The target is a DUF2267 domain-containing protein.

Target sequence: MTSETSYTDFVGEVQHRIEAGRQAEAVRTTRAVLETLGERVEEGAATDVASPLPMEIDRYLLAADHGQQFDFDEFVTRVRERLNYEDLDLETGYGRPSGIDESDAVFRAKAVVALLAERVPGGEIGNIEAQLPDEYGELFELVDAETTPWEQRQG

Starting minibinder sequence: SEEVKKFAEKLEYALQDAFYRARRDGNTENARAFKALMIEVEKYPESEAKLNEIKAKLIAILQ

Backbone model:
């Protein structure tokens, strides 16, 4: 019950930030970003970030095949591919996403990472950023930002 | 193989998407069916034949 409420709050905030029309899109976005991040970091880092997260959200980080080395372009490619399953050819329009371009995938990754930083104490997200190549700096651009797109929309 | 692993992953993503859409729409029967198919993908992530069978079931429910 508490875990279900915490999960719903996390996904609802993602839905708000990315302006998703359906909760399913927010869940898929959360999963795509967290699984890709989990692949890029070592098991220990994934565990530290996952520890305070709601059940089912934490598993996206924990179940990933950790410790892979890839650049930010590949990170974005993996997120984008996970957001898009057109090559499954489901023969219906149901569940088929609108095309997600590279800048949409980057924005969604940034929005989820910023939310992680708000929910994960102790500077764990900052520690991950410090250990990644400089090109990953864009991924963390909205962490603790004075203004964000989703806050400006409220104004 | 790597291709089959990618197929399983994408299929599970699609099933999860279908699950949340069905639950939001109040279609609990379909939501339960999609959840069961997600469990099957986890049991047979390396079997292309099984994954194609699961995909066919997903398509049938979506119609």
């Amino acid at each position: 019950m508490t875990s279900e409420t915490s999960y719903t709050d996390f996904v609802g905030e993602v839905q708000h930030r990315i302006e998703a029309g359906r909760q399913a899109e927010a869940v898929r976005t959360t999963r795509a970003v967290l699984e890709t991040l989990g692949e890029r970091v070592e098991e220990g880092a994934a565990t530290d970030v996952a520890s305070p997260l709601p059940m089912e959200i934490d598993r996206y980080l924990l179940a990933a095949d950790h410790g892979q080395q890839f650049d930010f372009d590949e990170f974005v490619t993996r997120v984008r591919e996970r957001l898009n399953y057109e090559d499954l050819d489901l023969e219906t329009g149901y569940g088929r996403p609108s095309g997600i371009d590279e800048s949409d995938a980057v924005f969604r990754a940034k929005a989820v990472v910023a939310l992680l930083a708000e929910r994960v104490p102790g500077g764990e997200i900052g520690n991950i950023e410090a250990q990644l190549p400089d090109e990953y700096g864009e991924l963390f651009e909205l962490v603790d930002a004075e203004t964000t797109p989703w806050e400006q929309r409220q104004g | 193989s790597e291709e089959v692993k990618k197929f399983a992953e994408k299929l599970e993503y699609a099933l999860q998407d279908a699950f949340y859409r069905a639950r939001r729409d109040g279609n609990t029967e379909n939501a339960r069916a999609f959840k069961a198919l997600m469990i099957e993908v986890e049991k047979y992530p390396e079997s292309e034949a099984k994954l194609n069978e699961i995909k066919a079931k997903l398509i049938a429910i979506l119609q």

All structures and outcomes described here are computational predictions, assessed where binder and target meet, rather than measurements.

Does D17M, in the binder's first helix, undermine what the starting design already does well against the target?

Yes, it is predicted to undermine it. Binder Asp17 forms a salt bridge with target Arg28 and a hydrogen bond with target Tyr85. Methionine has no carboxylate to offer either partner, which probably explains the loss, although the mutant cannot be placed reliably on the target. The starting design remains the parent sequence, meaning the best design so far, from which the next mutant is made.

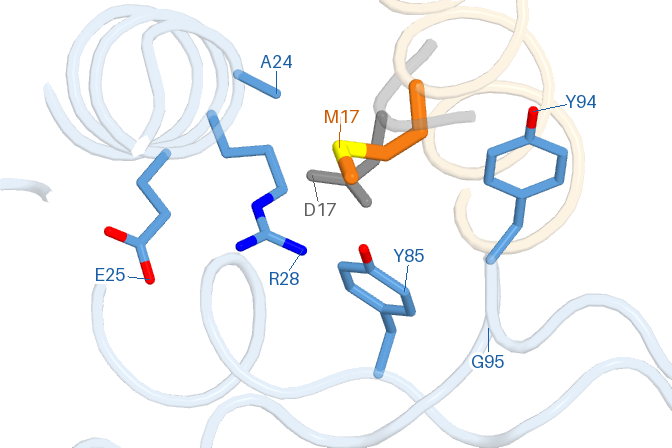
D17M near target Arg28 and Tyr85, with the old side chain in gray, the new one in orange and target residues in blue. Here and below, any dashes link polar atoms that lie close in one sampled model; the text goes by what most predictions agree on, which may be fewer bonds.

Does Q16N confer improved recognition of the target?

No, predicted recognition worsens, and Gln16 stays. This first-helix glutamine rests against target Val27 and hydrogen-bonds to target Arg31 and Tyr60. Asparagine carries the same amide on a shorter side chain and may fail to reach them, but its modelled position is too uncertain to tell.

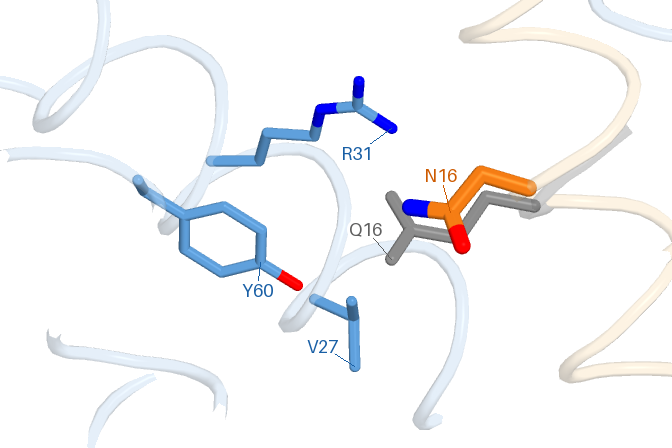
Q16N with target Val27, Arg31 and Tyr60.

How does predicted affinity change with Y13D?

It falls, so Tyr13 is kept. From the middle of the binder's first helix, the tyrosine lies against target Arg28, Arg31, Ala32, Glu35 and Arg82, hydrogen-bonding to Glu35 and to the backbone of Arg31 and Ala32. The mutant yields no dependable complex. Aspartate is presumably too small to cover this surface, and it could bring negative charge close to target Glu35.

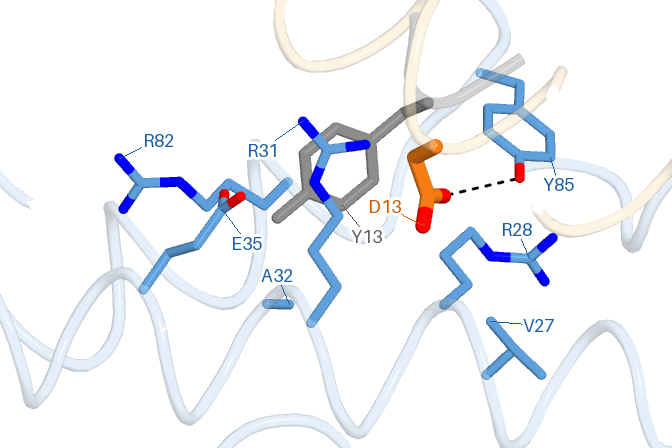
Y13D among target Arg28, Arg31, Ala32, Glu35 and Arg82.

Suppose E12I were introduced into the binder's first helix. What would happen to its binding?

Little change is predicted, and the substitution is not carried forward. Binder Glu12 leans on target Arg31 and forms a salt bridge with it, whereas isoleucine only grazes it. Binder Lys10 also loses its hydrogen bond to the backbone of target Glu81. The salt bridge seems to add little overall, as is common when water competes for both charges.

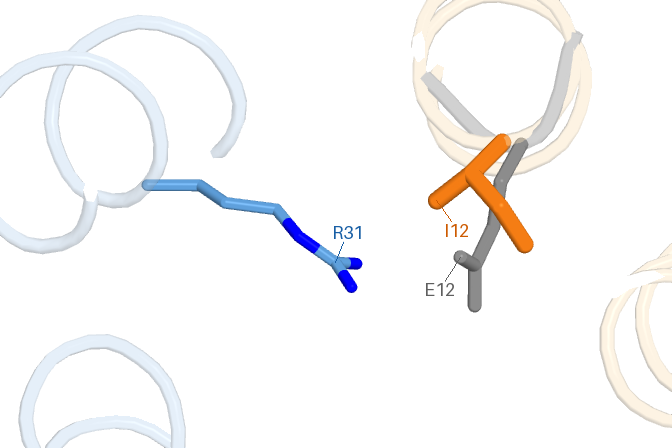
E12I beside target Arg31.

Do E12D and Y13W together undermine what the parent sequence does well?

Yes, the prediction is worse, and neither is kept. In the parent sequence, Glu12 pairs with target Arg31, while Tyr13 fits against the same target helix and hydrogen-bonds to its Glu35. Aspartate shortens the acid's reach, and tryptophan adds bulk while removing the hydroxyl. Either could be responsible, and there is no trustworthy model of the new contacts.

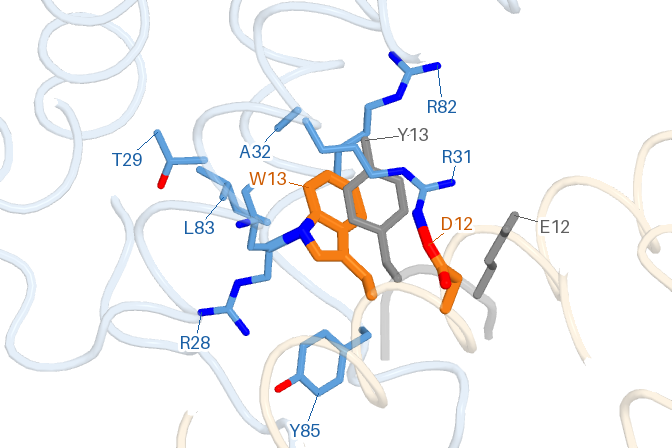
E12D and Y13W with target Arg28, Arg31, Ala32, Arg82 and Tyr85.

Does combining D25E with K55N improve recognition of the target?

No, modelled recognition worsens, and the parent sequence stands. Binder Asp25, on the first helix, only brushes target Arg22 and Tyr94. Binder Lys55, on the third, lies along target Leu90 and hydrogen-bonds to the backbone of target Leu88. A short asparagine might miss those contacts, but the mutant's placement is unresolved and the two substitutions cannot be judged separately.

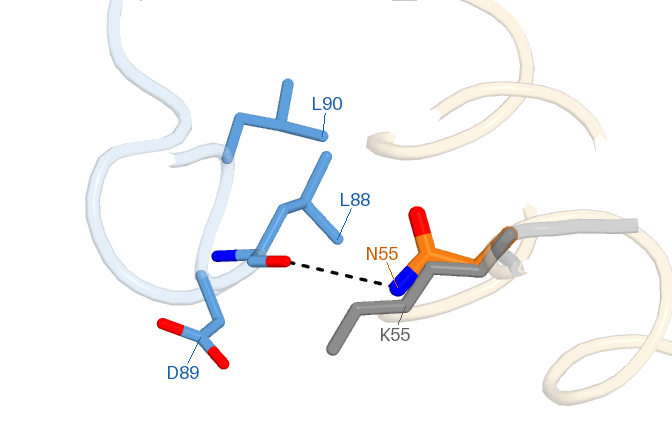
K55N near target Leu88, Asp89 and Leu90.

What change in predicted affinity results from R21L?

Predicted affinity falls, and leucine is not adopted. Arg21, on the binder's first helix, contacts target Arg22 and Tyr94, even though this puts two positive charges close together. Leucine removes that repulsion, yet no convincing bound arrangement emerges. One possible reading is that a purely hydrophobic side chain suits this partly polar spot poorly.

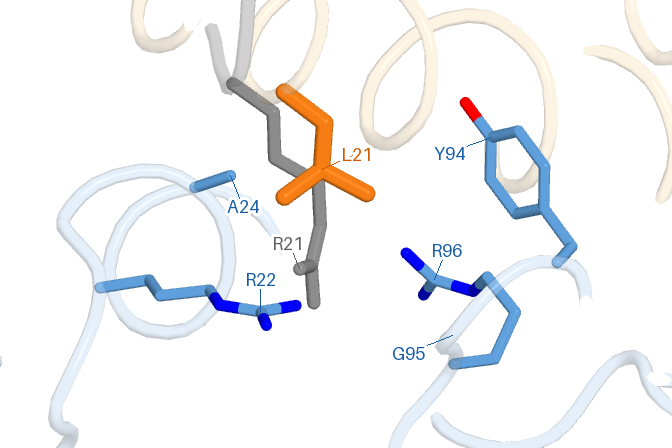
R21L with target Arg22, Ala24 and Tyr94.

Suppose the binder carried Y20W. How would its binding respond?

It is predicted to stay about the same, so Tyr20 remains. This first-helix tyrosine sits against target Tyr7, Ala24 and Val27 and hydrogen-bonds to Tyr7. Tryptophan gives up the hydrogen bond but preserves the packing and extends it to target Gln23. Covering the patch with a ring may matter more than the hydroxyl does.

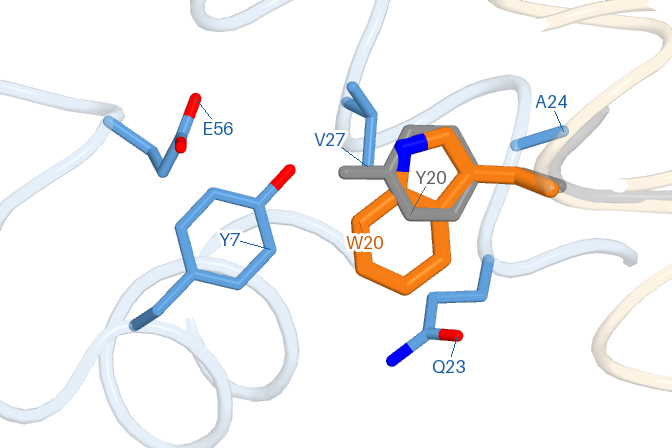
Y20W against target Tyr7, Gln23, Ala24 and Val27.

Does Q16E undermine the parent sequence's fit to the target?

Yes, the computed result is worse, and glutamine is retained. Glutamate is nearly the same size, but it is charged and lacks the amide's hydrogen-bond donor. What becomes of the bonds to target Arg31 and Tyr60 is unclear, because the complex is not modelled with confidence. Taken with Q16N, this suggests that the position needs both glutamine's length and its neutral amide.

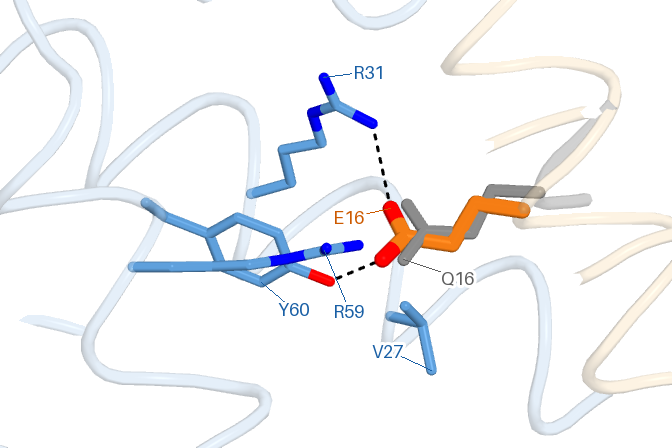
Q16E near target Val27, Arg31, Arg59 and Tyr60.

Does R24E confer improved recognition of the target?

Yes, predicted recognition improves greatly, and this mutant becomes the parent sequence. Arg24, near the end of the binder's first helix, has no lasting contact with the target. Glutamate settles against target Arg22 and Gln23, forming a salt bridge with Arg22 and hydrogen bonds to the backbone of target Gln23 and Ala24. The backbone of binder Arg21 also gains a hydrogen bond to target Arg22.

The likely reason is that a target helix begins here. Backbone NH groups in a helix's first turn lack partners within the helix, so together with the neighboring arginine they make a natural site for a carboxylate and a poor one for another positive charge.

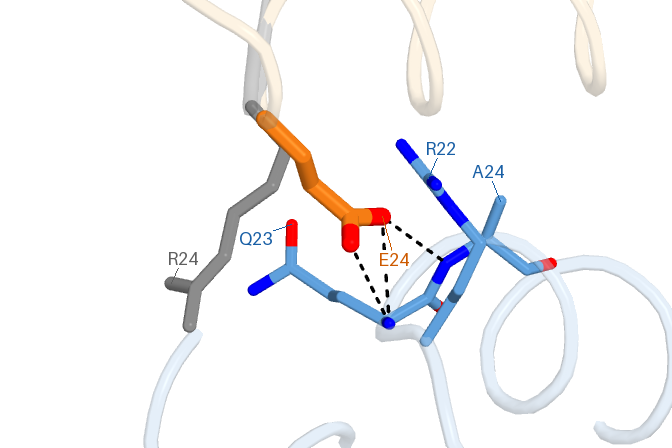
R24E beside target Arg22, Gln23 and Ala24.

What happens to predicted affinity when Y13H and R21W are made together?

It falls, and both are set aside. At binder position 13, histidine keeps a hydrogen bond to target Glu35 and touches target Arg31 and Tyr85, but loses tyrosine's packing with target Arg28, Ala32 and Arg82. At position 21, tryptophan retains contact with target Arg22 and Tyr94 and adds Ala24. Target Arg31 also switches its salt bridge from binder Glu12 to binder Asp17. The smaller ring at 13, the larger group at 21 or both could account for the decline.

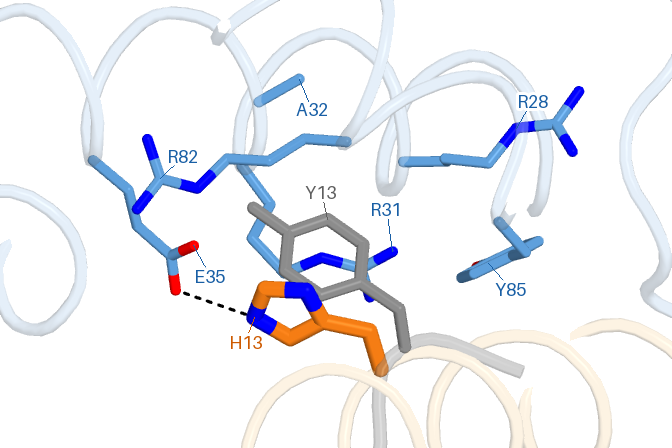
Y13H among target Arg28, Arg31, Glu35, Arg82 and Tyr85.

If E9D were introduced, what would happen to binding?

Probably little at all, according to the prediction, and Glu9 stays. Early in the binder's first helix, this glutamate forms a salt bridge with target Arg82 but also sits near the like charge of target Glu35. The shorter aspartate engages neither consistently, so the lost attraction and the relieved repulsion may cancel. Elsewhere, binder Gln16 gains packing with target Arg31.

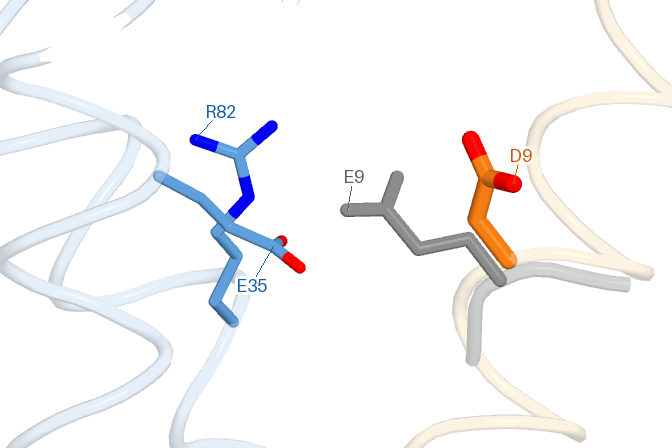
E9D with target Glu35 and Arg82.

Does E12I undermine the parent sequence now that it carries Glu24?

No, the mutant is predicted to keep pace, though it is not taken forward. The salt bridge to target Arg31 again gives way to a glancing contact. Binder Tyr13 gains a hydrogen bond to that arginine's backbone and binder Gln16 meets target Val27, while binder Glu9 comes near the like charge of target Glu39. The charge at position 12 looks dispensable in this background too.

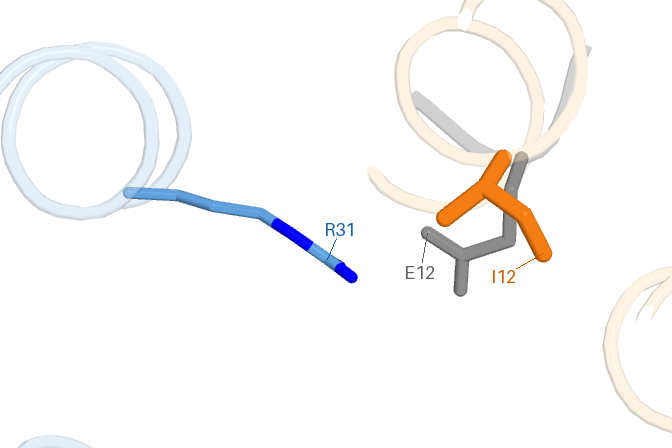
E12I, made in the Glu24 binder, next to target Arg31.

Does R21Y give better recognition of the target?

No, computed recognition worsens, leaving the parent sequence unchanged. Tyrosine keeps arginine's packing with target Arg22 and Tyr94, adds target Ala24 and removes a positive charge from beside target Arg22 and Arg28. However, the hydrogen bond from its own backbone to Arg22 disappears, as does the one between binder Glu24 and the backbone of target Ala24. The ring may be unsettling the polar contacts around it.

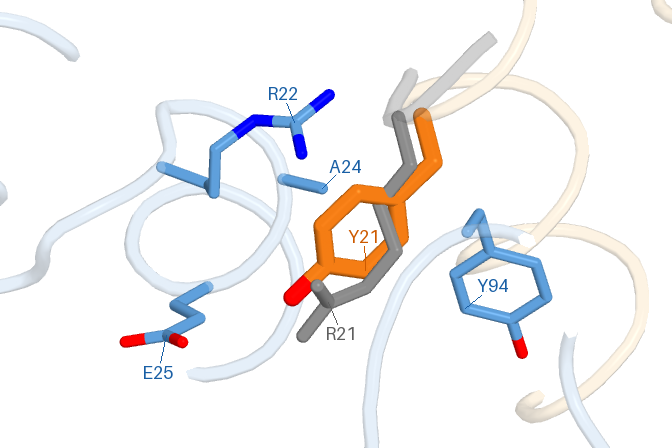
R21Y near target Arg22, Ala24, Glu25 and Tyr94.

How does predicted affinity respond to A22F combined with E24R?

It falls sharply, and neither is kept. Binder Ala22 has no regular partner on the target, and phenylalanine there reaches target Tyr94. Arginine at 24, however, forfeits the salt bridge to target Arg22 and the bonds to the backbone of target Gln23 and Ala24, and binder Arg21 loses its backbone hydrogen bond as well. Since R24E alone gives a large predicted gain, its reversal is the likely main cause. The effect of Phe22 itself is unknown.

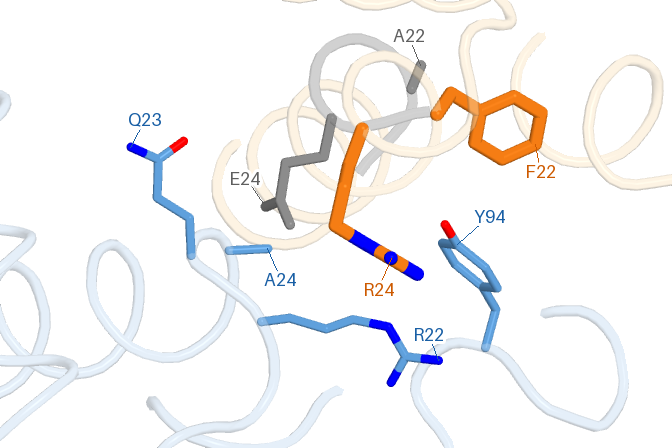
A22F and E24R with target Arg22, Gln23, Ala24 and Tyr94.

Suppose R21N and R23K were both introduced into the first helix. What would happen to binding?

It is predicted to improve, and the double mutant becomes the parent sequence. Binder Asn21 keeps the backbone hydrogen bond to target Arg22 and the packing with target Tyr94, adds a hydrogen bond to Tyr94, and removes the positive charge near target Arg22 and Arg28. Binder Arg23 only skims target Gln23, and lysine makes no persistent contact.

Binder Glu12 and Gln16 gain packing with target Arg31 and Val27 respectively, although binder Glu24 loses its packing with target Gln23 and its bond to target Ala24. A small, neutral, polar residue at 21 plausibly relieves repulsion without the hydrophobic bulk of leucine, tyrosine or tryptophan, but no mutant separates its contribution from that of Lys23.

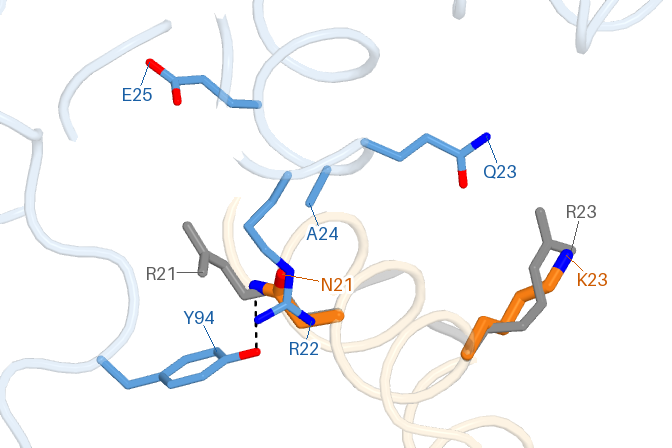
R21N and R23K near target Arg22, Gln23 and Tyr94.

Do E12Y and I59Y undermine what the parent sequence already does well?

Yes, they are predicted to undermine it severely, and both are dropped. Binder Tyr12 abandons glutamate's partner, target Arg31, to lie against target Arg59 and hydrogen-bond with it. On the binder's third helix, Ile59 rests on target Leu90, whereas tyrosine scarcely meets Leu90 or Glu91. Some packing appears elsewhere, but binder Phe7 loses target Leu88, binder Tyr13 loses target Arg28, and binder Glu9 loses its salt bridge to target Arg82. Such scattered changes suggest that one or both rings shift the binder's seating.

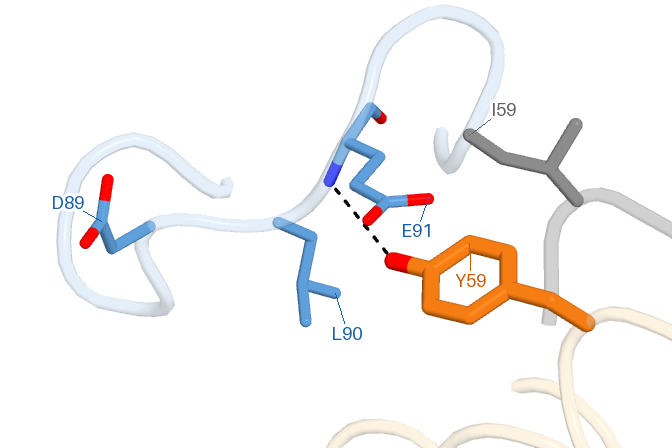
I59Y beside target Asp89, Leu90 and Glu91.

Does E12S confer improved recognition of the target?

Yes, predicted recognition improves, and Ser12 joins the parent sequence. Serine replaces glutamate's packing and salt bridge with a hydrogen bond to the same target residue, Arg31. Meanwhile Glu42, on the binder's second helix, gains a salt bridge with target Arg59. The isoleucine mutants suggest that the charge at 12 is unnecessary, and serine may do better by keeping a polar link while leaving room for neighboring contacts.

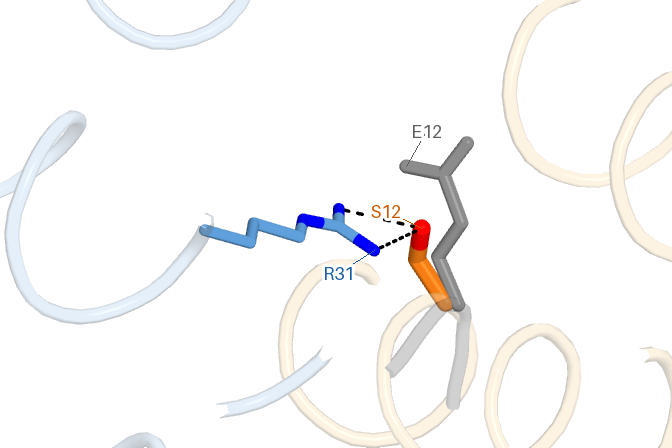
E12S next to target Arg31.

What does Y20H do to predicted affinity?

Predicted affinity holds steady, and Tyr20 is retained. Histidine loses the hydrogen bond to target Tyr7 and the contact with target Gln23, which binder Glu24 now picks up, but it still covers target Ala24 and Val27. Tyrosine, tryptophan and histidine all share that packing, which may be why they fare alike.

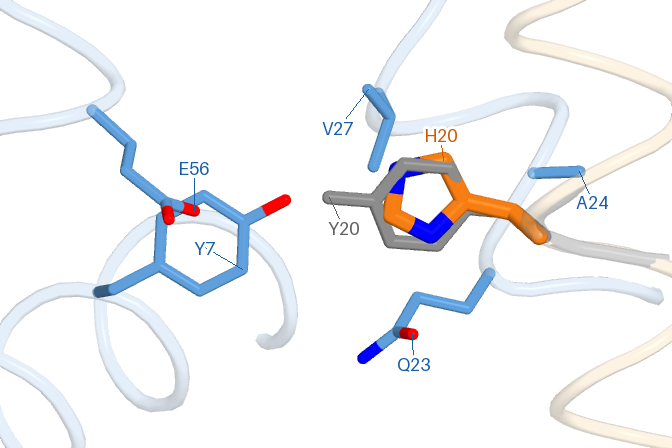
Y20H with target Tyr7, Gln23, Ala24 and Val27.

Which design ranks best overall?

It is the binder carrying E12S, R21N, R23K and R24E, which is predicted to be far better than the starting design and has a confidently modelled interface.

Final sequence: SEEVKKFAEKLSYALQDAFYNAKEDGNTENARAFKALMIEVEKYPESEAKLNEIKAKLIAILQ

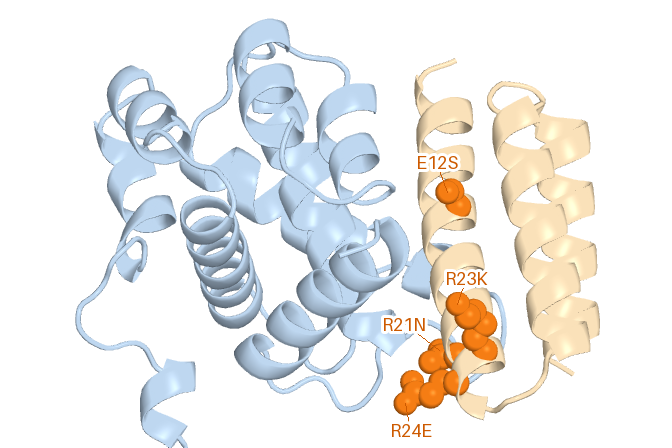
The whole final complex, with the target in pale blue, the binder in pale orange and the side chains that differ from the start as orange spheres.

What does this target want from a binder?

The predictions favor a first helix that matches the target's arginine-rich surface in shape as well as chemistry. At its center, binder Tyr13 spreads over target Arg28, Arg31, Ala32 and Arg82 and bonds to Glu35. Binder Gln16 extends a neutral amide to target Arg31 and Tyr60, and binder Asp17 offers a carboxylate to target Arg28 and Tyr85. The clearest gain comes from glutamate at binder position 24, facing target Arg22 and the backbone at the start of the adjoining helix.

Small polar side chains are favored nearby: serine at binder position 12 and, with the caveat that it comes paired with Lys23, asparagine at 21. Position 20 accepts each aromatic ring tried, and position 9 accepts either acid. Along the other edge, binder Lys10 pairs with target Asp87, while binder Phe7, Lys55, Leu58, Ile59 and Leu62 cover target Leu88, Leu90 and Tyr94, although none of these is tested alone.

The predictions argue against arginine at binder position 24, hydrophobic or aromatic residues at 21, a shortened or charged side chain at 16, and the replacements tried for Tyr13 and Asp17. The pairs D25E with K55N and E12Y with I59Y are also disfavored. Adding negative charge is not enough in itself, as Y13D and Q16E show: an acid appears to help where it reaches suitable partners without displacing a side chain that already fits.